Editing a nanobody against the exodeoxyribonuclease 7 small subunit

The target is the exodeoxyribonuclease 7 small subunit from Calditrichota.

Target sequence: MPKKKTFEQAMSRLDDITALLENGELPLDESIRLYEEAFKLMAFCRKELDNAEQKIRTITESGSGALQYQDFE

Starting nanobody, numbered sequentially rather than by an antibody scheme: QVQLQESGGGLVQAGGSLRLSCVASGRIDDDYRMVWFRQAPGKERKFVAAIKDDLTLYAESVKGRFTISRDNAKNTVHLQMNSLKPEDTAVYYCHSFNSDTDEAYWGKGTQVTVSS

Here is the predicted structure of the unmutated complex.
Amino acid sequence: MPKKKTFEQAMSRLDDITALLENGELPLDESIRLYEEAFKLMAFCRKELDNAEQKIRTITESGSGALQYQDFE
Amino acid sequence: QVQLQESGGGLVQAGGSLRLSCVASGRIDDDYRMVWFRQAPGKERKFVAAIKDDLTLYAESVKGRFTISRDNAKNTVHLQMNSLKPEDTAVYYCHSFNSDTDEAYWGKGTQVTVSS
């Protein structure tokens, strides 16, 4: 998948950020920068998961016949 | 200009619970995030939890025990603290960053003391 590398990179960076926030004695401005980056990464990862879930739901509904699309956003 | 006021701190026995509140007054936009930091005696302020929209981020040491939530109707953020440990003893600060002014805002802090 073309996006698999990017998703895995985002998850790896989130792990790094979490470790820094937990274990570091960071200057306040660095902590702000890190949690801001974490929010951007989490939003990206959620969007990637929502897209994958939507794709799976569409495939499942096509294979099982007539189904109701509820969360096609 | 945003003004933050914390409440809900106090003395509690280990294993107990407390619920902190932070009320924001002034303009808060949709991109506004609300954050809890804490400062133990002799240590630096340390990240605890943050919320932006429905996304939440927790320090590992509090994950599963603390829950951050937001009541947009009241411009209030909460930190539910369960299974408290003496290591959680600190002054807890409400913090926010305004992306329009590029300014950080802080409350005065509320003391949480967990006795063993």
């Amino acid at each position: 998948m073309p996006k698999k590398k990017t998703f895995e990179q985002a998850m790896s960076r989130l792990d790094d950020i979490t470790a820094l926030l937990e274990n570091g004695e960071l200057p306040l401005d660095e902590s702000i920068r890190l949690y801001e980056e974490a929010f951007k990464l989490m939003a990206f990862c959620r969007k990637e998961l929502d897209n994958a879930e939507q794709k799976i739901r569409t495939i499942t509904e096509s294979g099982s016949g007539a189904l109701q699309y509820q969360d096609f956003e | 200009q945003v003004q933050l006021q914390e409440s809900g701190g106090g003395l509690v026995q280990a294993g107990g619970s407390l619920r902190l509140s932070c009320v924001a007054s002034g303009r808060i936009d949709d991109d506004y995030r609300m954050v809890w930091f804490r400062q133990a005696p002799g240590k630096e302020r340390k990240f605890v939890a943050a919320i932006k929209d429905d996304l939440t981020l927790y320090a590992e040491s509090v994950k599963g025990r603390f829950t951050i939530s937001r009541d947009n109707a009241k411009n209030t953020v909460h930190l539910q603290m369960n299974s408290l440990k003496p290591e959680d003893t600190a002054v807890y600060y409400c913090h926010s960053f305004n992306s329009d002014t590029d300014e950080a805002y802080w409350g005065k802090g509320t003391q949480v003391t967990v006795s063993s």

All structures and outcomes here are computed predictions, not measurements.

1. With D54Y/A59F, affinity for the target will probably fall sharply. In the starting binder's CDR2, Asp54 forms a salt bridge with target Arg46, while Ala59 only grazes target Glu22. The variant has no reliable modelled pose. The lost charge or the added bulk could be responsible, and this step cannot separate them.

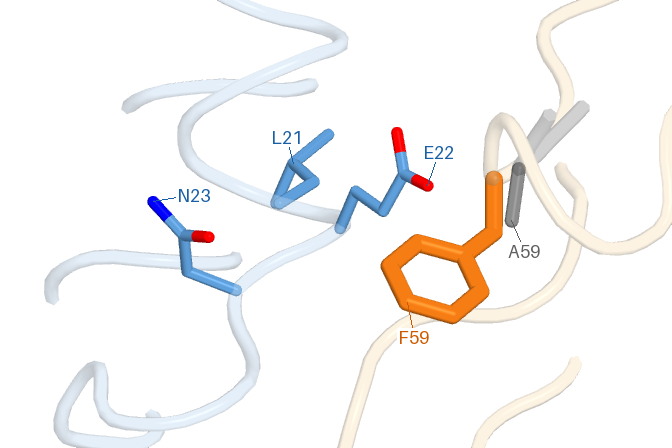
A59F beside target Leu21, Glu22 and Asn23, with the old side chain gray, the new one orange and target residues blue. These views use one predicted model apiece and draw its polar contacts as dashes; a bond that most other predictions lack is treated as absent in the text.

2. As a variant of the starting design, R33L is predicted to be a much weaker binder. Arg33, in CDR1, lies against target Tyr35, Glu36 and Phe39 and pairs its charge with Glu36. No dependable pose emerges with leucine, which is shorter, branched and has no polar tip, so it may suit this partly aromatic, partly acidic patch poorly.

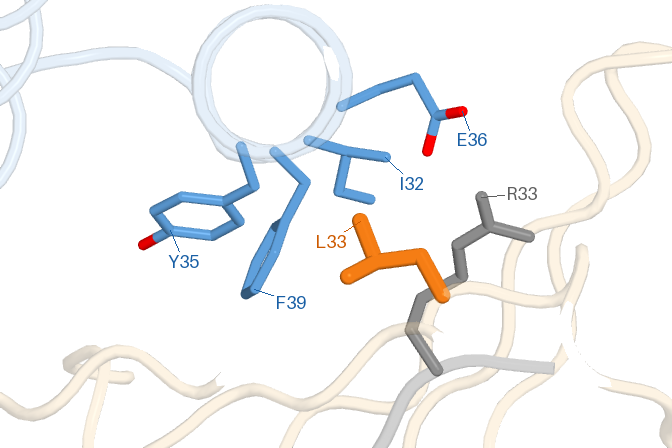
R33L with target Ile32, Tyr35, Glu36 and Phe39.

3. For the R33L/A59R variant, the predicted strength of binding shrinks greatly. The binder again gives up Arg33, and a long, charged side chain at 59 near target Glu22 does not restore a credible pose. Since R33L is so damaging alone, this step says little about Arg59.

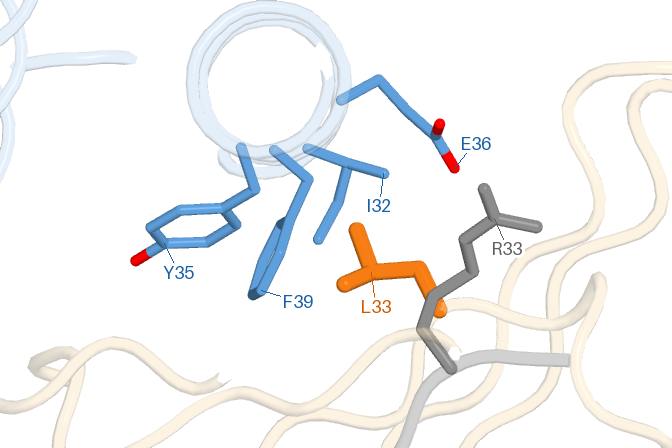
R33L among target Ile32, Tyr35, Glu36 and Phe39.

4. With R33Y, affinity will probably increase, making this the best design so far. The binder's Tyr33 still rests on target Tyr35, Glu36 and Phe39, though the salt bridge is gone, and binder Leu57 gains contact with Phe39. A flat ring beside the target's aromatic residues seems to more than repay the lost charge.

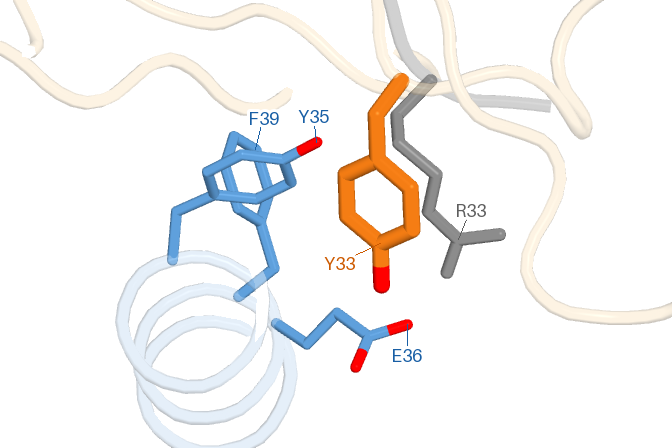
R33Y with target Tyr35, Glu36 and Phe39.

5. As a variant of the best design so far, K52R is predicted to bind about equally well, and is not adopted at this step. Lysine and arginine at this CDR2 position both lean on target Phe39. The edit preserves a long, positive side chain and finds no new partner.

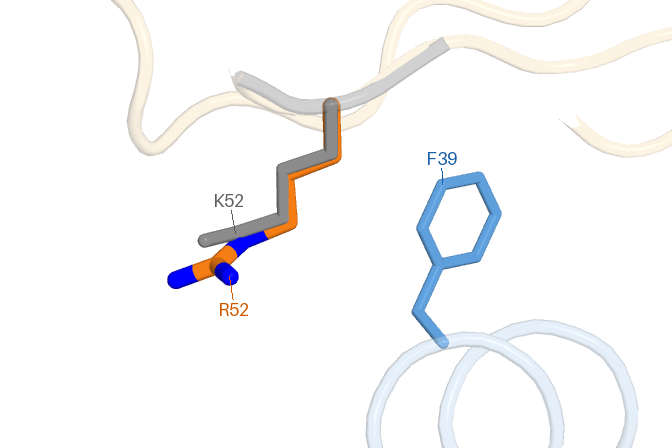
K52R next to target Phe39.

6. For the T101L variant, predicted binding weakens. Neither threonine nor leucine at this CDR3 position touches the target consistently. Elsewhere, the binder's framework residue Phe37 loses contact with target Ser31, but the contacts do not explain how the edit would cause that.

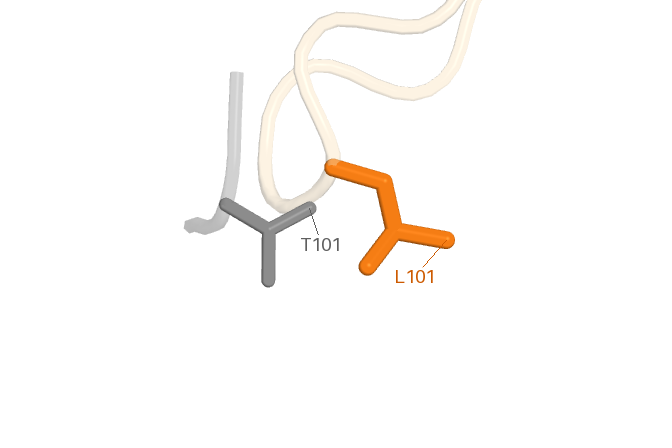
T101L, with no target residue close enough to be drawn.

7. With L55G/L57Y, affinity will probably drop steeply. These CDR2 leucines cover a largely hydrophobic stretch of target helix: Leu55 meets Phe39, Met42, Ala43 and Arg46, and Leu57 meets Tyr35, Ala38, Phe39 and Met42. The variant cannot be placed with confidence. Glycine removes a side chain and loosens the loop, a plausible cause, though the edits arrive together.

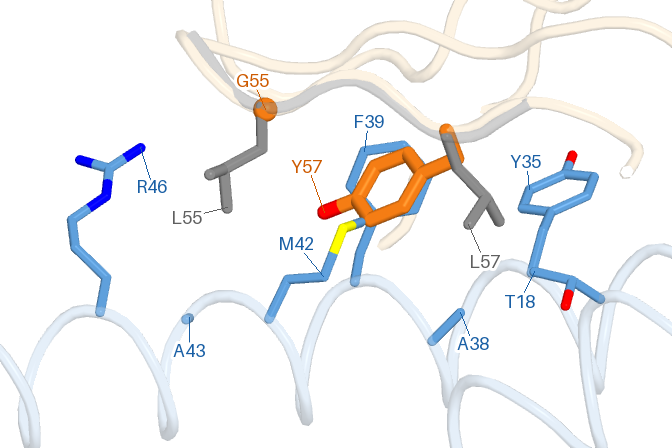
L55G/L57Y laid onto the earlier design's pose, with target Thr18, Tyr35, Ala38, Phe39, Met42, Ala43 and Arg46.

8. A59G is expected to bind about as well as the best design so far, which stays unchanged. Like alanine, glycine at binder position 59 only brushes target Glu22. The methyl group apparently contributes little.

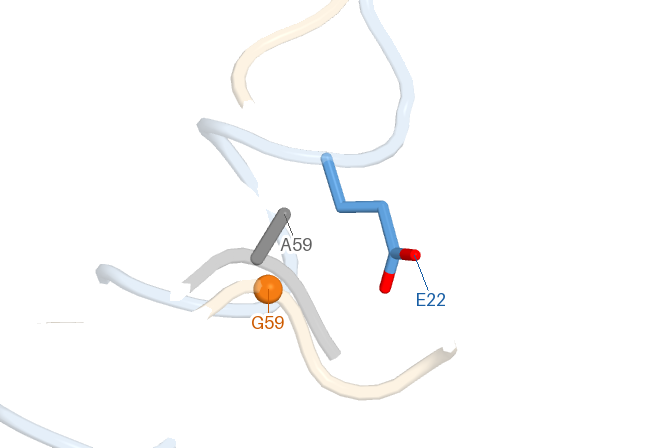
A59G near target Glu22.

9. For the Y33M variant, computed binding weakens dramatically. The binder loses the ring that lay against target Tyr35, Glu36 and Phe39, and no trustworthy pose remains. Methionine fares like leucine, suggesting that hydrophobicity is not enough here. Tyrosine and arginine both offer a flat group with a polar end.

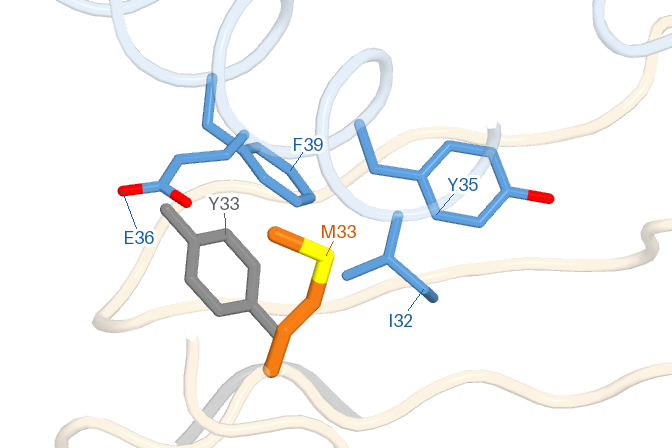
Y33M with target Ile32, Tyr35, Glu36 and Phe39.

10. With Y33R/D54I, affinity will probably decrease. The binder's Arg33 recovers its salt bridge to target Glu36, but binder Leu57 loses target Phe39. Ile54 rests against target Arg46 without the charge pairing that aspartate offers. Undoing step 4 could account for the decline, so the cost of D54I is uncertain.

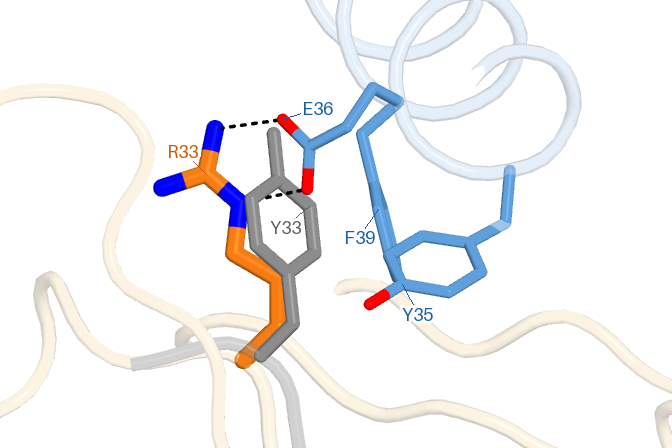
Y33R with target Tyr35, Glu36 and Phe39.

11. Y33F/L57P is predicted to be a weaker binder than the best design so far. The pose shifts: binder Phe33 now meets target Phe39, Lys40 and Ala43, while Pro57 keeps only Phe39 and Met42. Binder Val35 moves from target Tyr35 to Phe39, and binder Phe37 trades target Leu28 and Ser31 for Ile32. Either the missing hydroxyl or proline's backbone constraint could drive the shift.

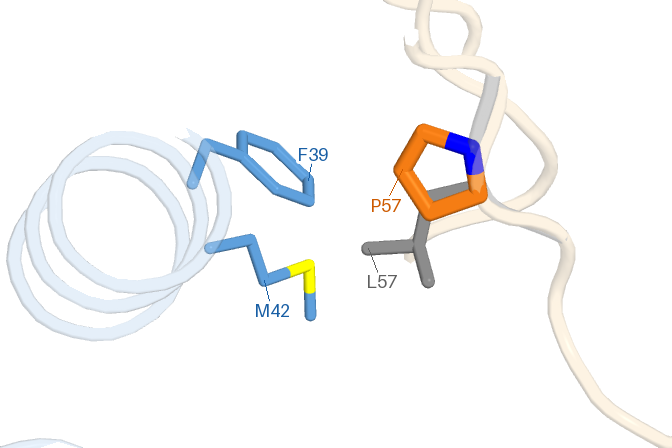
L57P with target Phe39 and Met42, the old binder laid onto the new pose.

12. For the K52R/A59I variant, the predicted strength of binding grows greatly, and it becomes the best design so far. Binder Arg52 stays on target Phe39. Ile59 packs against target Leu21 and Glu22, where alanine hardly reached, and binder His95 gains target Ile32. Because K52R alone changed little, the gain most likely comes from isoleucine filling space beside Leu21.

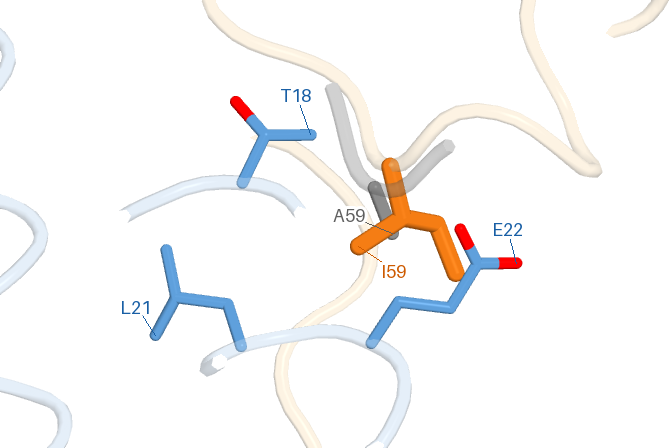
A59I with target Thr18, Leu21 and Glu22.

13. With L55T/F97D, affinity will probably stay put, and neither edit is kept. Binder Thr55 retains target Phe39 and Met42 but lets go of Ala43 and Arg46. In CDR3, Asp97 exchanges phenylalanine's contact with target Ile32 for a hydrogen bond to Tyr35, close to the like-charged Glu36. The binder also loses the Asp54 salt bridge and the packing of His95 on Tyr35. The contacts do not readily explain why so much loss is tolerated.

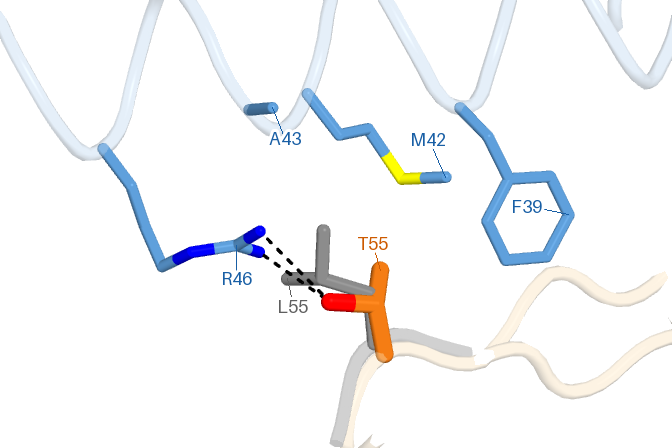
L55T with target Phe39, Met42, Ala43 and Arg46.

14. R52S is predicted to be as effective a binder as the best design so far, so Arg52 stays. Serine still touches target Phe39. Neither length nor charge seems necessary at binder position 52, which strengthens the case for Ile59 in step 12.

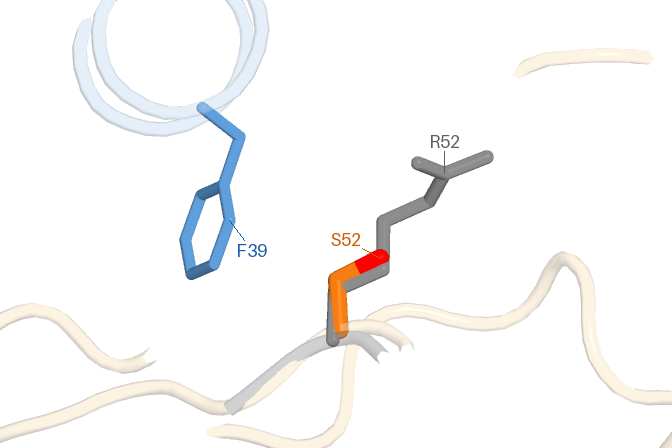
R52S next to target Phe39.

15. For the L57Y variant, predicted binding persists at about the same strength, and Leu57 is retained. Binder Tyr57 leaves target Tyr35, keeps Phe39 and Met42, reaches Leu21 and Ala38, and hydrogen-bonds to the side chain and backbone of Thr18. The new contacts may merely offset what is given up. This tolerance points toward L55G as the trouble in step 7, although the parent design differs.

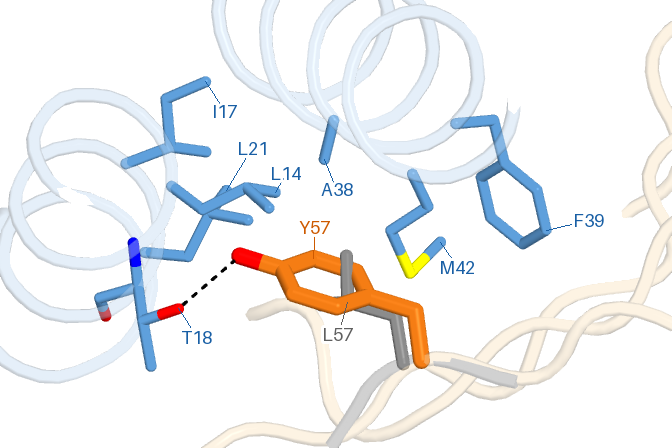
L57Y with target Leu14, Ile17, Thr18, Leu21, Ala38, Phe39 and Met42.

16. With I51Q/L57F, affinity will probably remain much the same, and the edits are set aside. CDR2 position 51 only skims target Phe39 with either side chain. Binder Phe57 leaves target Tyr35 and spreads over Ile17, Thr18, Leu21, Ala38, Phe39 and Met42. Again, a ring fits here without an evident advantage.

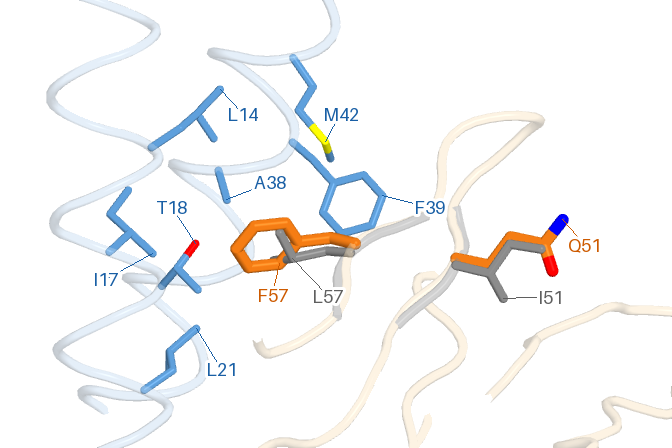
I51Q/L57F with target Leu14, Ile17, Thr18, Leu21, Ala38, Phe39 and Met42.

17. As a variant of the best design so far, I59Y/F97I is predicted to bind far more weakly. It replaces both Ile59, against target Leu21 and Glu22, and Phe97, against target Ile32, and yields no convincing pose. A ring may be too large at 59, as step 1 also suggests, but neither step tests that alone.

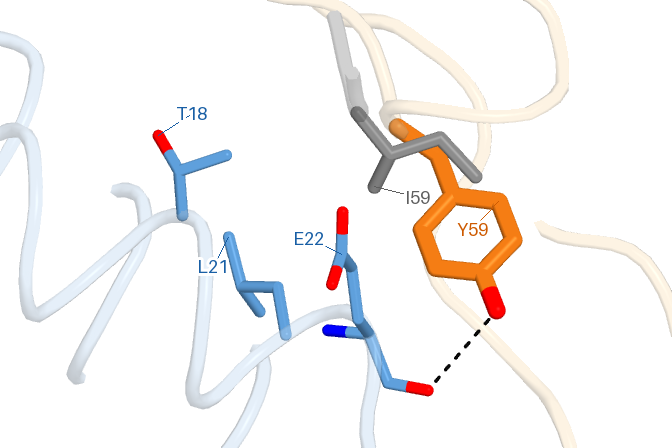
I59Y with target Thr18, Leu21 and Glu22.

18. For the A50D/D54K variant, expected binding strength collapses, and no pose is modelled reliably. In CDR2, Ala50 sits against target Phe39, where aspartate would probably bury a charge. Lys54 would put a positive charge opposite target Arg46, formerly a salt-bridge partner. Either could explain the result.

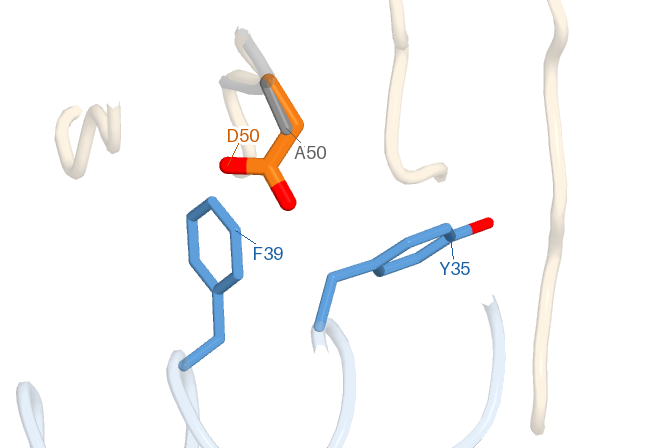
A50D laid onto the earlier design's pose, with target Tyr35 and Phe39.

The best design overall comes from step 12 and carries R33Y/K52R/A59I. It has a confidently modelled interface and is predicted to bind far better than the start.

Final sequence: QVQLQESGGGLVQAGGSLRLSCVASGRIDDDYYMVWFRQAPGKERKFVAAIRDDLTLYIESVKGRFTISRDNAKNTVHLQMNSLKPEDTAVYYCHSFNSDTDEAYWGKGTQVTVSS

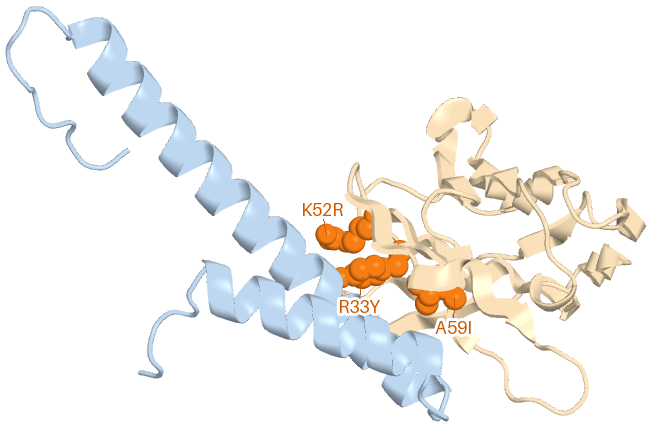
The whole final complex, with the target pale blue, the binder pale orange and side chains that differ from the start as orange spheres.

The predictions favor a binder that covers the target's helical, largely hydrophobic face around Tyr35 and Phe39. Tyrosine is the best residue tried at binder position 33, and a medium, branched hydrophobe at 59, isoleucine, suits target Leu21 and Glu22. Leucines at 55 and 57 cover target Phe39 and Met42, although 57 also accepts aromatic rings and 55 accepts threonine alongside F97D. Position 52 is permissive.

Unedited binder residues complete the modelled interface. Val35, Phe37, Phe47 and Trp106 provide nonpolar cover across target Leu21, Leu28 and Tyr35, His95 hydrogen-bonds to target Tyr35, and Lys46, Glu60 and Ser61 hydrogen-bond to target Glu22. Asp54 complements target Arg46, though that salt bridge appears dispensable.

The predictions argue against leucine or methionine at binder position 33 and leucine at 101. With less certainty, because these edits come only in pairs, they also discourage glycine at 55, proline at 57, aromatic rings at 59, an acid at 50 and a positive charge at 54.